The starting design is a nanobody that sits against a largely helical surface of its target, an HTH MerR-type domain-containing protein from the Terrabacteria group.

Target: MNISEASQSSGLSIDTLRYYEKMGAIPNIKRNAHGQRDYTELDLQWIYVAKCMRQAGLSMNSLVEYVKLSQEGDTTINRRVKILKSQLDELIIKQNEIQETIELLTHKINHYDQVLQPKTKE

Starting design: QVQLQESGGGLVQPGGSLRLSCAASGSIFDILAMGWYRQVPGKERELVATIFGEDMTYFADSARGRFTISRGNAKNTVYLQMNNLKPEDTAVYYCWSTTFLDPFRRTWGQGTQVTVSS

Computed backbone of the complex, before any changes:
């Protein structure tokens, strides 16, 4: 399939697909006789992996490392799990920061409700 | 480990339709992709269709426009809807899956026979 079809299938923009290839977030895409990218089923598998890992918040550098290690096979499983665990730890930190922000806003809103007449806040 | 069980094969006339099902069990949370290959006796298996997640798909040229692939509500079932079947679609259809940790190794089901003849 061509890049337009790959973009439509994956929900990723054409620019994102080019960027992922450039950075090594997906393996290099073979070109057809006309010099156009020709995406295979295996290429779509890599695109889906990249999409999922970026949605999980992996940095581009971590994703590139994950892809490289995945191509090396079973001997790298522990290293790949470490990358995922590190990202999980970062997400837990962000979750705690979001909770603190929710508590701050809740306190500010409750203060504004106390300054206003209760019947007027309806 | 993922285990795969196909169903829905059978005999159908040219122009008819069949719906194949594949149920995955075991370590299904790690599934990256599921799909279908088919094999005519004496020939190599060939790709029919692949689904990634819920709606990202790939079709072989022979299947494009006639077949659709979808995932069931439980995420562990994949369907192949085959329409306008032709005698050349006669084959054993194999469900397969891959995982995020081993995206290059396919796990295969036992296969289900599809026969298209008048």
């Amino acid at each position: 399939m061509n890049i337009s079809e790959a973009s439509q299938s994956s929900g990723l923009s054409i620019d994102t697909l080019r960027y992922y290839e450039k950075m090594g977030a997906i393996p290099n895409i073979k070109r057809n006789a006309h010099g156009q990218r020709d995406y295979t089923e295996l290429d779509l598998q890599w695109i889906y992996v990249a999409k999922c890992m970026r949605q999980a918040g992996l940095s581009m550098n971590s994703l590139v490392e994950y892809v490289k290690l995945s191509q090396e096979g079973d001997t790298t499983i522990n290293r790949r799990v470490k990358i995922l665990k590190s990202q999980l730890d970062e997400l837990i930190i962000k979750q705690n920061e979001i909770q603190e922000t929710i508590e701050l806003l809740t306190h500010k809103i409750n203060h504004y409700d106390q300054v206003l007449q209760p019947k007027t806040k309806e | 480990q993922v285990q795969l069980q196909e169903s829905g094969g059978g005999l159908v006339q040219p122009g008819g339709s069949l719906r194949l099902s594949c149920a995955a069990s075991g370590s299904i949370f790690d599934i990256l992709a599921m799909g279908w290959y088919r094999q005519v006796p004496g020939k190599e298996r060939e790709l029919v269709a692949t689904i990634f997640g819920e709606d990202m798909t790939y079709f072989a040229d022979s299947a494009r426009g006639r077949f659709t692939i979808s995932r069931g509500n439980a995420k562990n079932t994949v369907y192949l809807q085959m329409n306008n079947l032709k005698p050349e679609d006669t084959a054993v259809y194999y469900c397969w899956s891959t995982t995020f940790l081993d995206p290059f190794r396919r796990t295969w089901g036992q296969g289900t026979q599809v026969t298209v003849s008048s």

The structures and binding effects described here, however plausible, are computed rather than measured. Numbering is sequential along each chain, with no antibody scheme.

In the binder's CDR2, Phe52, Met56 and Tyr58 gather around target Leu44, while Leu32 of CDR1 rests on target Gln45, Tyr48 and Val49. Target Glu41 takes a hydrogen bond from binder Thr50 and a salt bridge from binder Arg106. CDR3 also reaches target Trp46, Cys52, Asp74 and Arg80.

## Variant 1: Tyr58Phe

The predicted outcome of Tyr58Phe for target engagement is essentially no change. Either ring covers target Met1, Thr40, Glu41 and Leu44, so the hydroxyl looks dispensable. The starting sequence remains the working design.

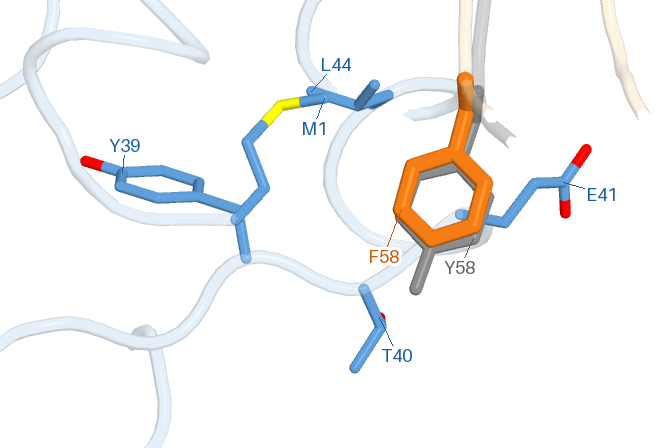
Tyr58Phe beside target Met1, Thr40, Glu41 and Leu44, with the old side chain gray, the new orange and target residues blue. These views use one predicted model apiece and draw its polar contacts as dashes; the text goes by what most predictions agree on, which may be fewer bonds.

## Variant 2: Thr57Gly

For Thr57Gly, the computed call is worse. The backbone hydrogen bond to target Ser9 survives, and binder Phe104 gains contact with target Gln45, so the contacts do not explain the loss. Glycine may make the loop too flexible.

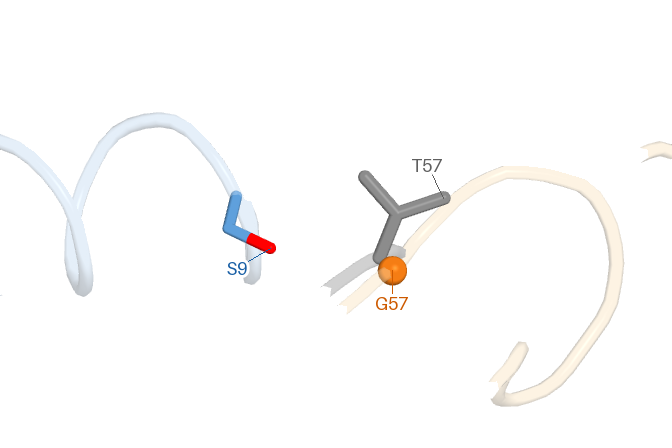
Thr57Gly beside target Ser9.

## Variant 3: Leu101Val + Pro103Thr

There is reason to expect that Leu101Val + Pro103Thr strengthens binding. Position 101 loses its backbone hydrogen bond to target Arg80, while threonine keeps proline's hold on target Gln45. Binder Phe100 and Phe104 pick up target Met53 and Gln45, respectively, though binder Leu32 leaves target Val49. Binder Asp102 no longer sits close to target Asp74, perhaps easing repulsion. Neither substitution can be credited alone, and both enter the working design.

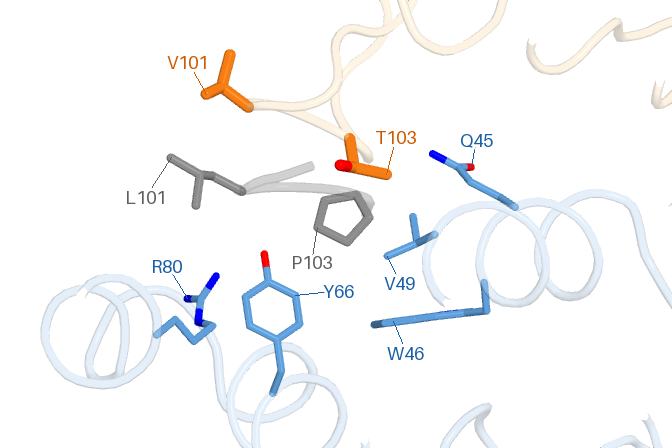
Leu101Val + Pro103Thr near target Gln45, Trp46 and Arg80.

## Variant 4: Met56Leu + Phe100Trp + Phe104Val

In predicted binding, this variant outperforms the working design and replaces it. Where phenylalanine met target Met53, the larger tryptophan spans Tyr48, Val49, Cys52 and Met53. Its backbone and that of binder Val101 hydrogen-bond to target Arg80. Leucine keeps target Ser10, Leu44 and Tyr48 but drops Ser9 and Ile47, and valine gives up target Leu42, Gln45 and Trp46. Burying the indole on a hydrophobic patch plausibly drives the gain, but no variant isolates it.

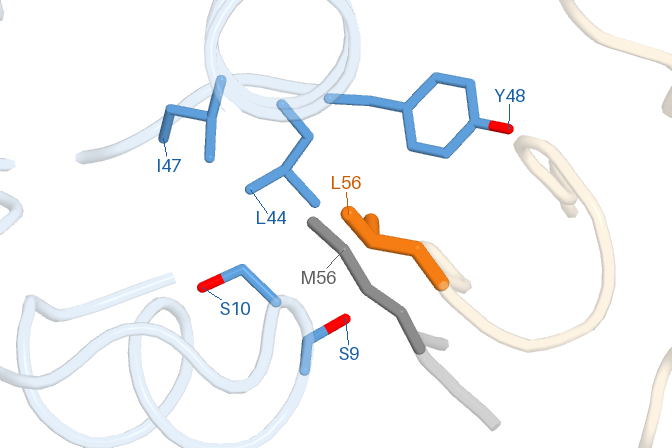
Met56Leu near target Ser10, Leu44 and Tyr48.

## Variant 5: Thr57Asp + Asp102Tyr

The binder bearing Thr57Asp + Asp102Tyr is predicted to stick far worse than the working design. Beforehand, binder Thr57 bonds through its backbone to target Ser9, and binder Asp102 lies against target Asp74 again. The variant cannot be placed reliably, leaving its contacts unknown.

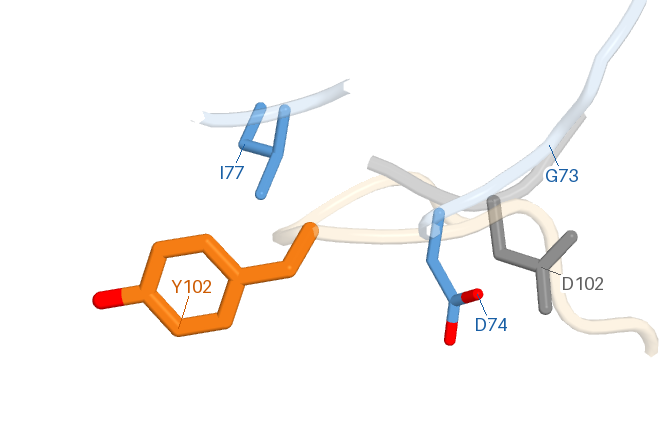
Asp102Tyr, overlaid on the earlier design's pose, near target Gly73, Asp74 and Ile77.

## Variant 6: Ala33Met + Tyr58Phe + Thr98Glu

The modelled complex with these substitutions is likely far looser, and no trustworthy arrangement emerges. Binder Ala33 and Thr98 originally just graze target Gln45. Since Tyr58Phe is neutral alone in the starting design, suspicion falls on added bulk or charge at those two sites.

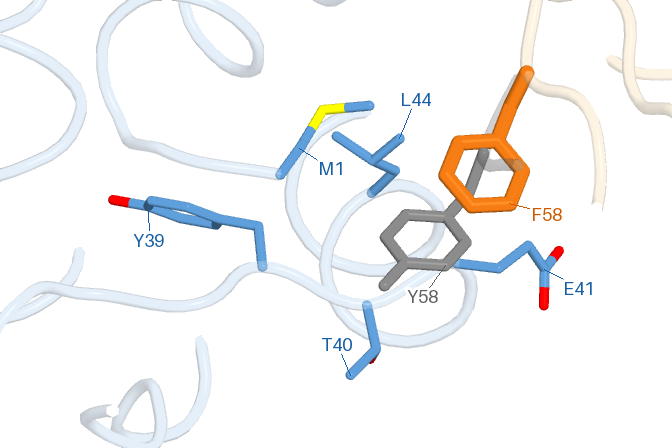
Tyr58Phe near target Met1, Thr40, Glu41 and Leu44.

## Variant 7: Gly53Thr + Leu56His + Thr57Ser

The predicted outcome of this combination is a large loss. The new threonine touches target Tyr48. Histidine keeps that contact and bonds to the backbone of target Ser9, but abandons leucine's packing on Ser10 and Leu44. Position 57 loses its bond to target Ser9, and binder Trp100 its bond to target Arg80. The new contacts apparently cannot compensate.

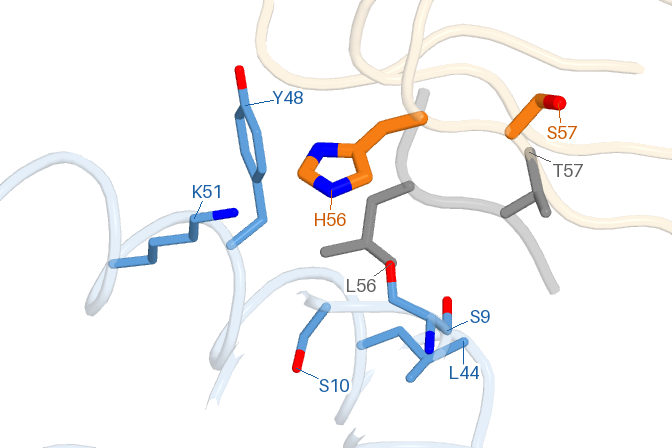
Leu56His + Thr57Ser near target Ser9, Ser10, Leu44 and Tyr48.

## Variant 8: Asp102Ile

For Asp102Ile, the computed call is far worse. Removing a negative charge beside target Asp74 might seem helpful, but isoleucine finds no lasting partner. Binder Trp100 and Val101 both lose their backbone bonds to target Arg80, and the tryptophan slips off target Val49. The aspartate may therefore help shape CDR3.

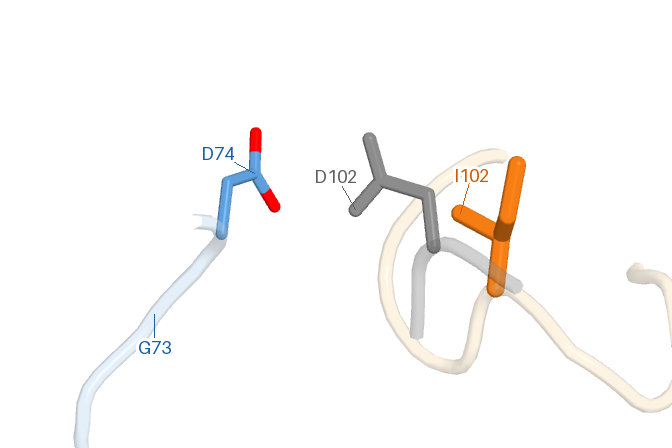
Asp102Ile beside target Gly73 and Asp74.

## Variant 9: Leu56Thr + Tyr58Arg + Trp100His

There is reason to expect much weaker binding from these substitutions. No dependable pose results. All three put more polar side chains where the old ones cover the target helix from Leu44 to Met53, so lost hydrophobic packing is a reasonable guess.

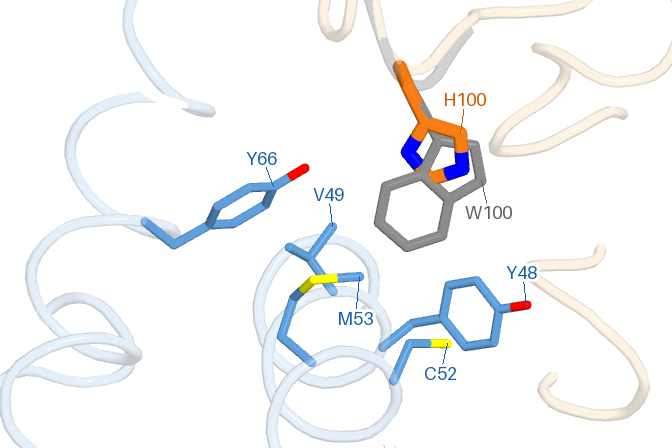
Trp100His, overlaid on the earlier design's pose, near target Tyr48, Val49, Cys52 and Met53.

## Variant 10: Thr103Pro

The Thr103Pro variant's predicted binding outperforms the working design, so the original proline is carried forward. It retains the backbone bond to target Gln45 and the contact with Trp46, and packs against Ser70 where threonine made a hydrogen bond. Binder Thr98 now bonds to target Gln45, and binder Val104 reaches target Trp46. Proline's rigid ring may steady the loop in a fitting shape.

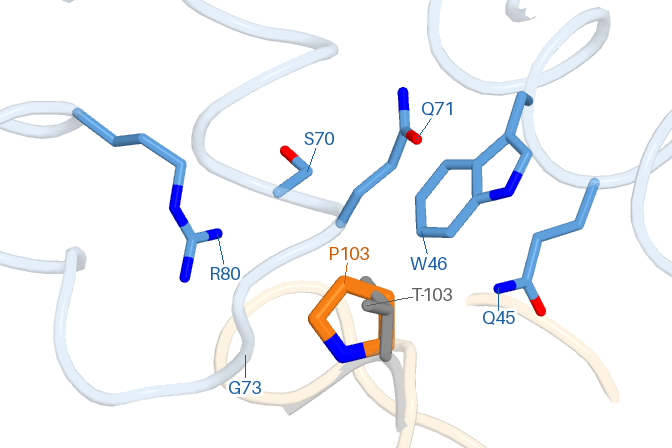
Thr103Pro near target Gln45, Trp46 and Ser70.

## Variant 11: Tyr58Met + Asp102Lys + Arg106Lys

The binder bearing these substitutions is expected to hold the target far less well. They alter the ring over target Leu44, the acid beside target Asp74 and the salt bridge partner of target Glu41. Without a credible pose, the blame cannot be divided.

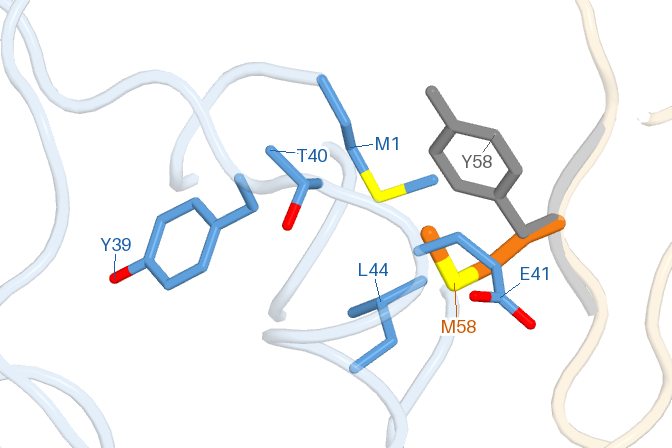
Tyr58Met, overlaid on the earlier design's pose, near target Met1, Glu41 and Leu44.

## Variant 12: Trp96Asn + Pro103Leu + Val104Thr

The complex with this variant is predicted to be looser. Asparagine loses tryptophan's glancing contact with target Glu41. Leucine holds target Gln45 and Trp46 but not Ser70, and threonine trades valine's packing on target Trp46 and Gln71 for faint contacts. Thinner CDR3 packing could account for the decline.

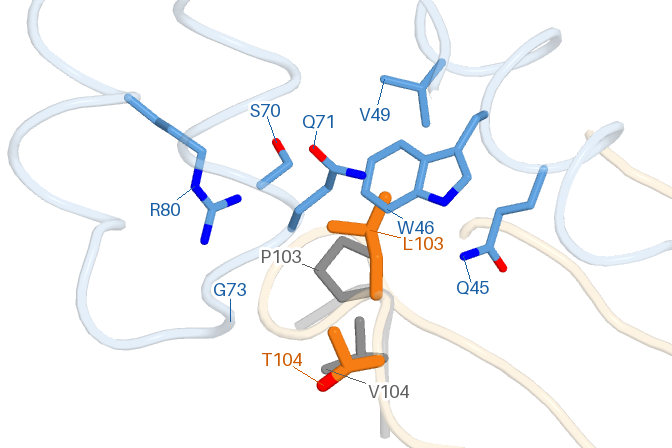
Pro103Leu + Val104Thr near target Gln45, Trp46, Ser70 and Gln71.

## Variant 13: Thr50Gly + Asp55Ser + Pro103His

The computed outcome for engagement is a large loss, with the binder's placement uncertain. Glycine cannot supply threonine's side-chain contacts with target Glu41, and histidine may fit poorly where proline meets target Trp46 and Ser70. Binder Asp55 only brushes target Ser9, though its replacement could also contribute.

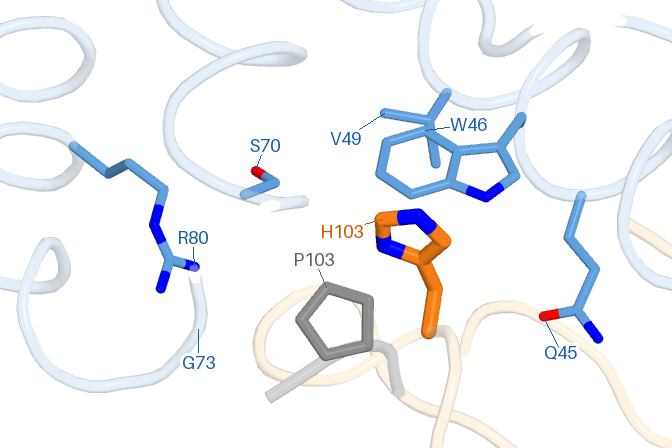
Pro103His near target Gln45, Trp46 and Ser70.

## Variant 14: Phe52Trp + Trp100Phe + Asp102Lys

Here the predicted call is far worse, and no convincing complex emerges. Tryptophan may crowd the site binder Phe52 fills among target Glu41, Leu44, Gln45 and Tyr48. Position 100 also shrinks and position 102 reverses charge, so the cause is unresolved.

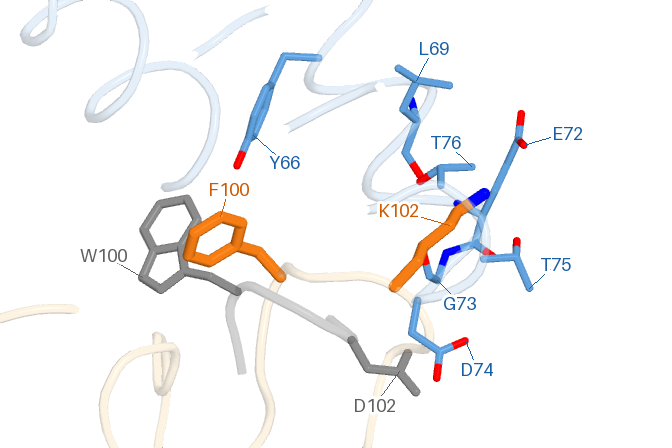
Trp100Phe + Asp102Lys, overlaid on the earlier design's pose, near target Tyr66, Gly73 and Asp74.

## Variant 15: Asp102Tyr

There is reason to expect that Asp102Tyr alone makes binding much weaker. Aspartate rests against target Asp74, whereas the tyrosine variant has no reliable placement. Together with Asp102Ile, this suggests that the loop depends on a small polar or acidic residue here.

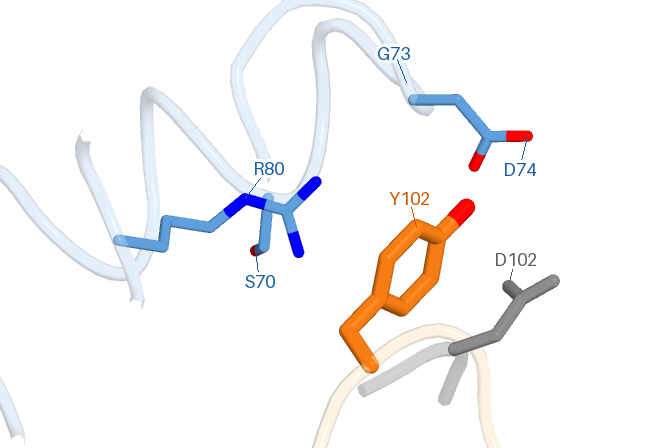
Asp102Tyr near target Ser70, Gly73, Asp74 and Arg80.

## Variant 16: Val101Leu

The Val101Leu variant's modelled binding roughly parallels the working design, so valine stays. Leucine preserves the backbone bond to target Arg80 and adds packing on Asp74 and Ile77, which apparently buys little.

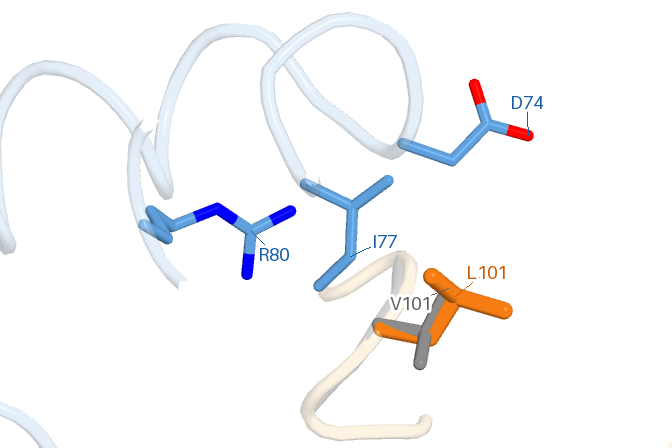
Val101Leu near target Asp74, Ile77 and Arg80.

## The design and its target

The best design overall is variant 10, predicted to bind far better than the start. Its net substitutions are Met56Leu + Phe100Trp + Leu101Val + Phe104Val.

Final design: QVQLQESGGGLVQPGGSLRLSCAASGSIFDILAMGWYRQVPGKERELVATIFGEDLTYFADSARGRFTISRGNAKNTVYLQMNNLKPEDTAVYYCWSTTWVDPVRRTWGQGTQVTVSS

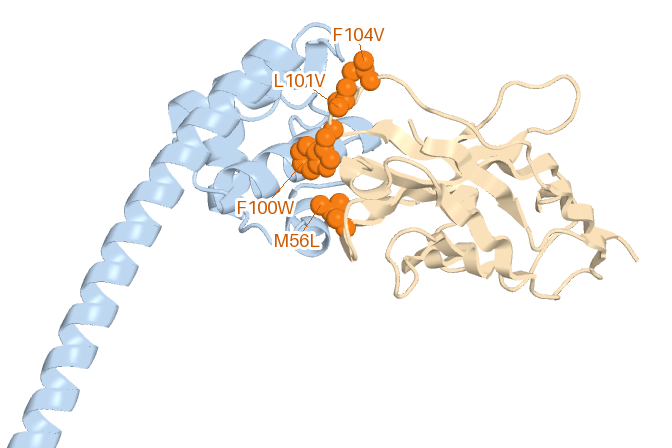
The final complex, with the target pale blue, the binder pale orange and side chains that differ from the start as orange spheres.

The predictions favor hydrophobic cover along the target helix from Leu44 to Met53, supplied by binder Leu32, Phe52, Leu56, Trp100 and an aromatic ring at 58. Polar anchors accompany it: binder Thr50 and Arg106 hold target Glu41, binder Thr98 and the Pro103 backbone hold target Gln45, and the backbone at binder positions 100 and 101 holds target Arg80.

Within the binder's loops, they favor threonine over glycine at 57, proline at 103 and aspartate at 102 despite the nearby like charge, while 101 accepts valine or leucine. They argue against bulky hydrophobic residues at 102 and, less certainly because those substitutions come in groups, against polar replacements at 56, 58 and 100.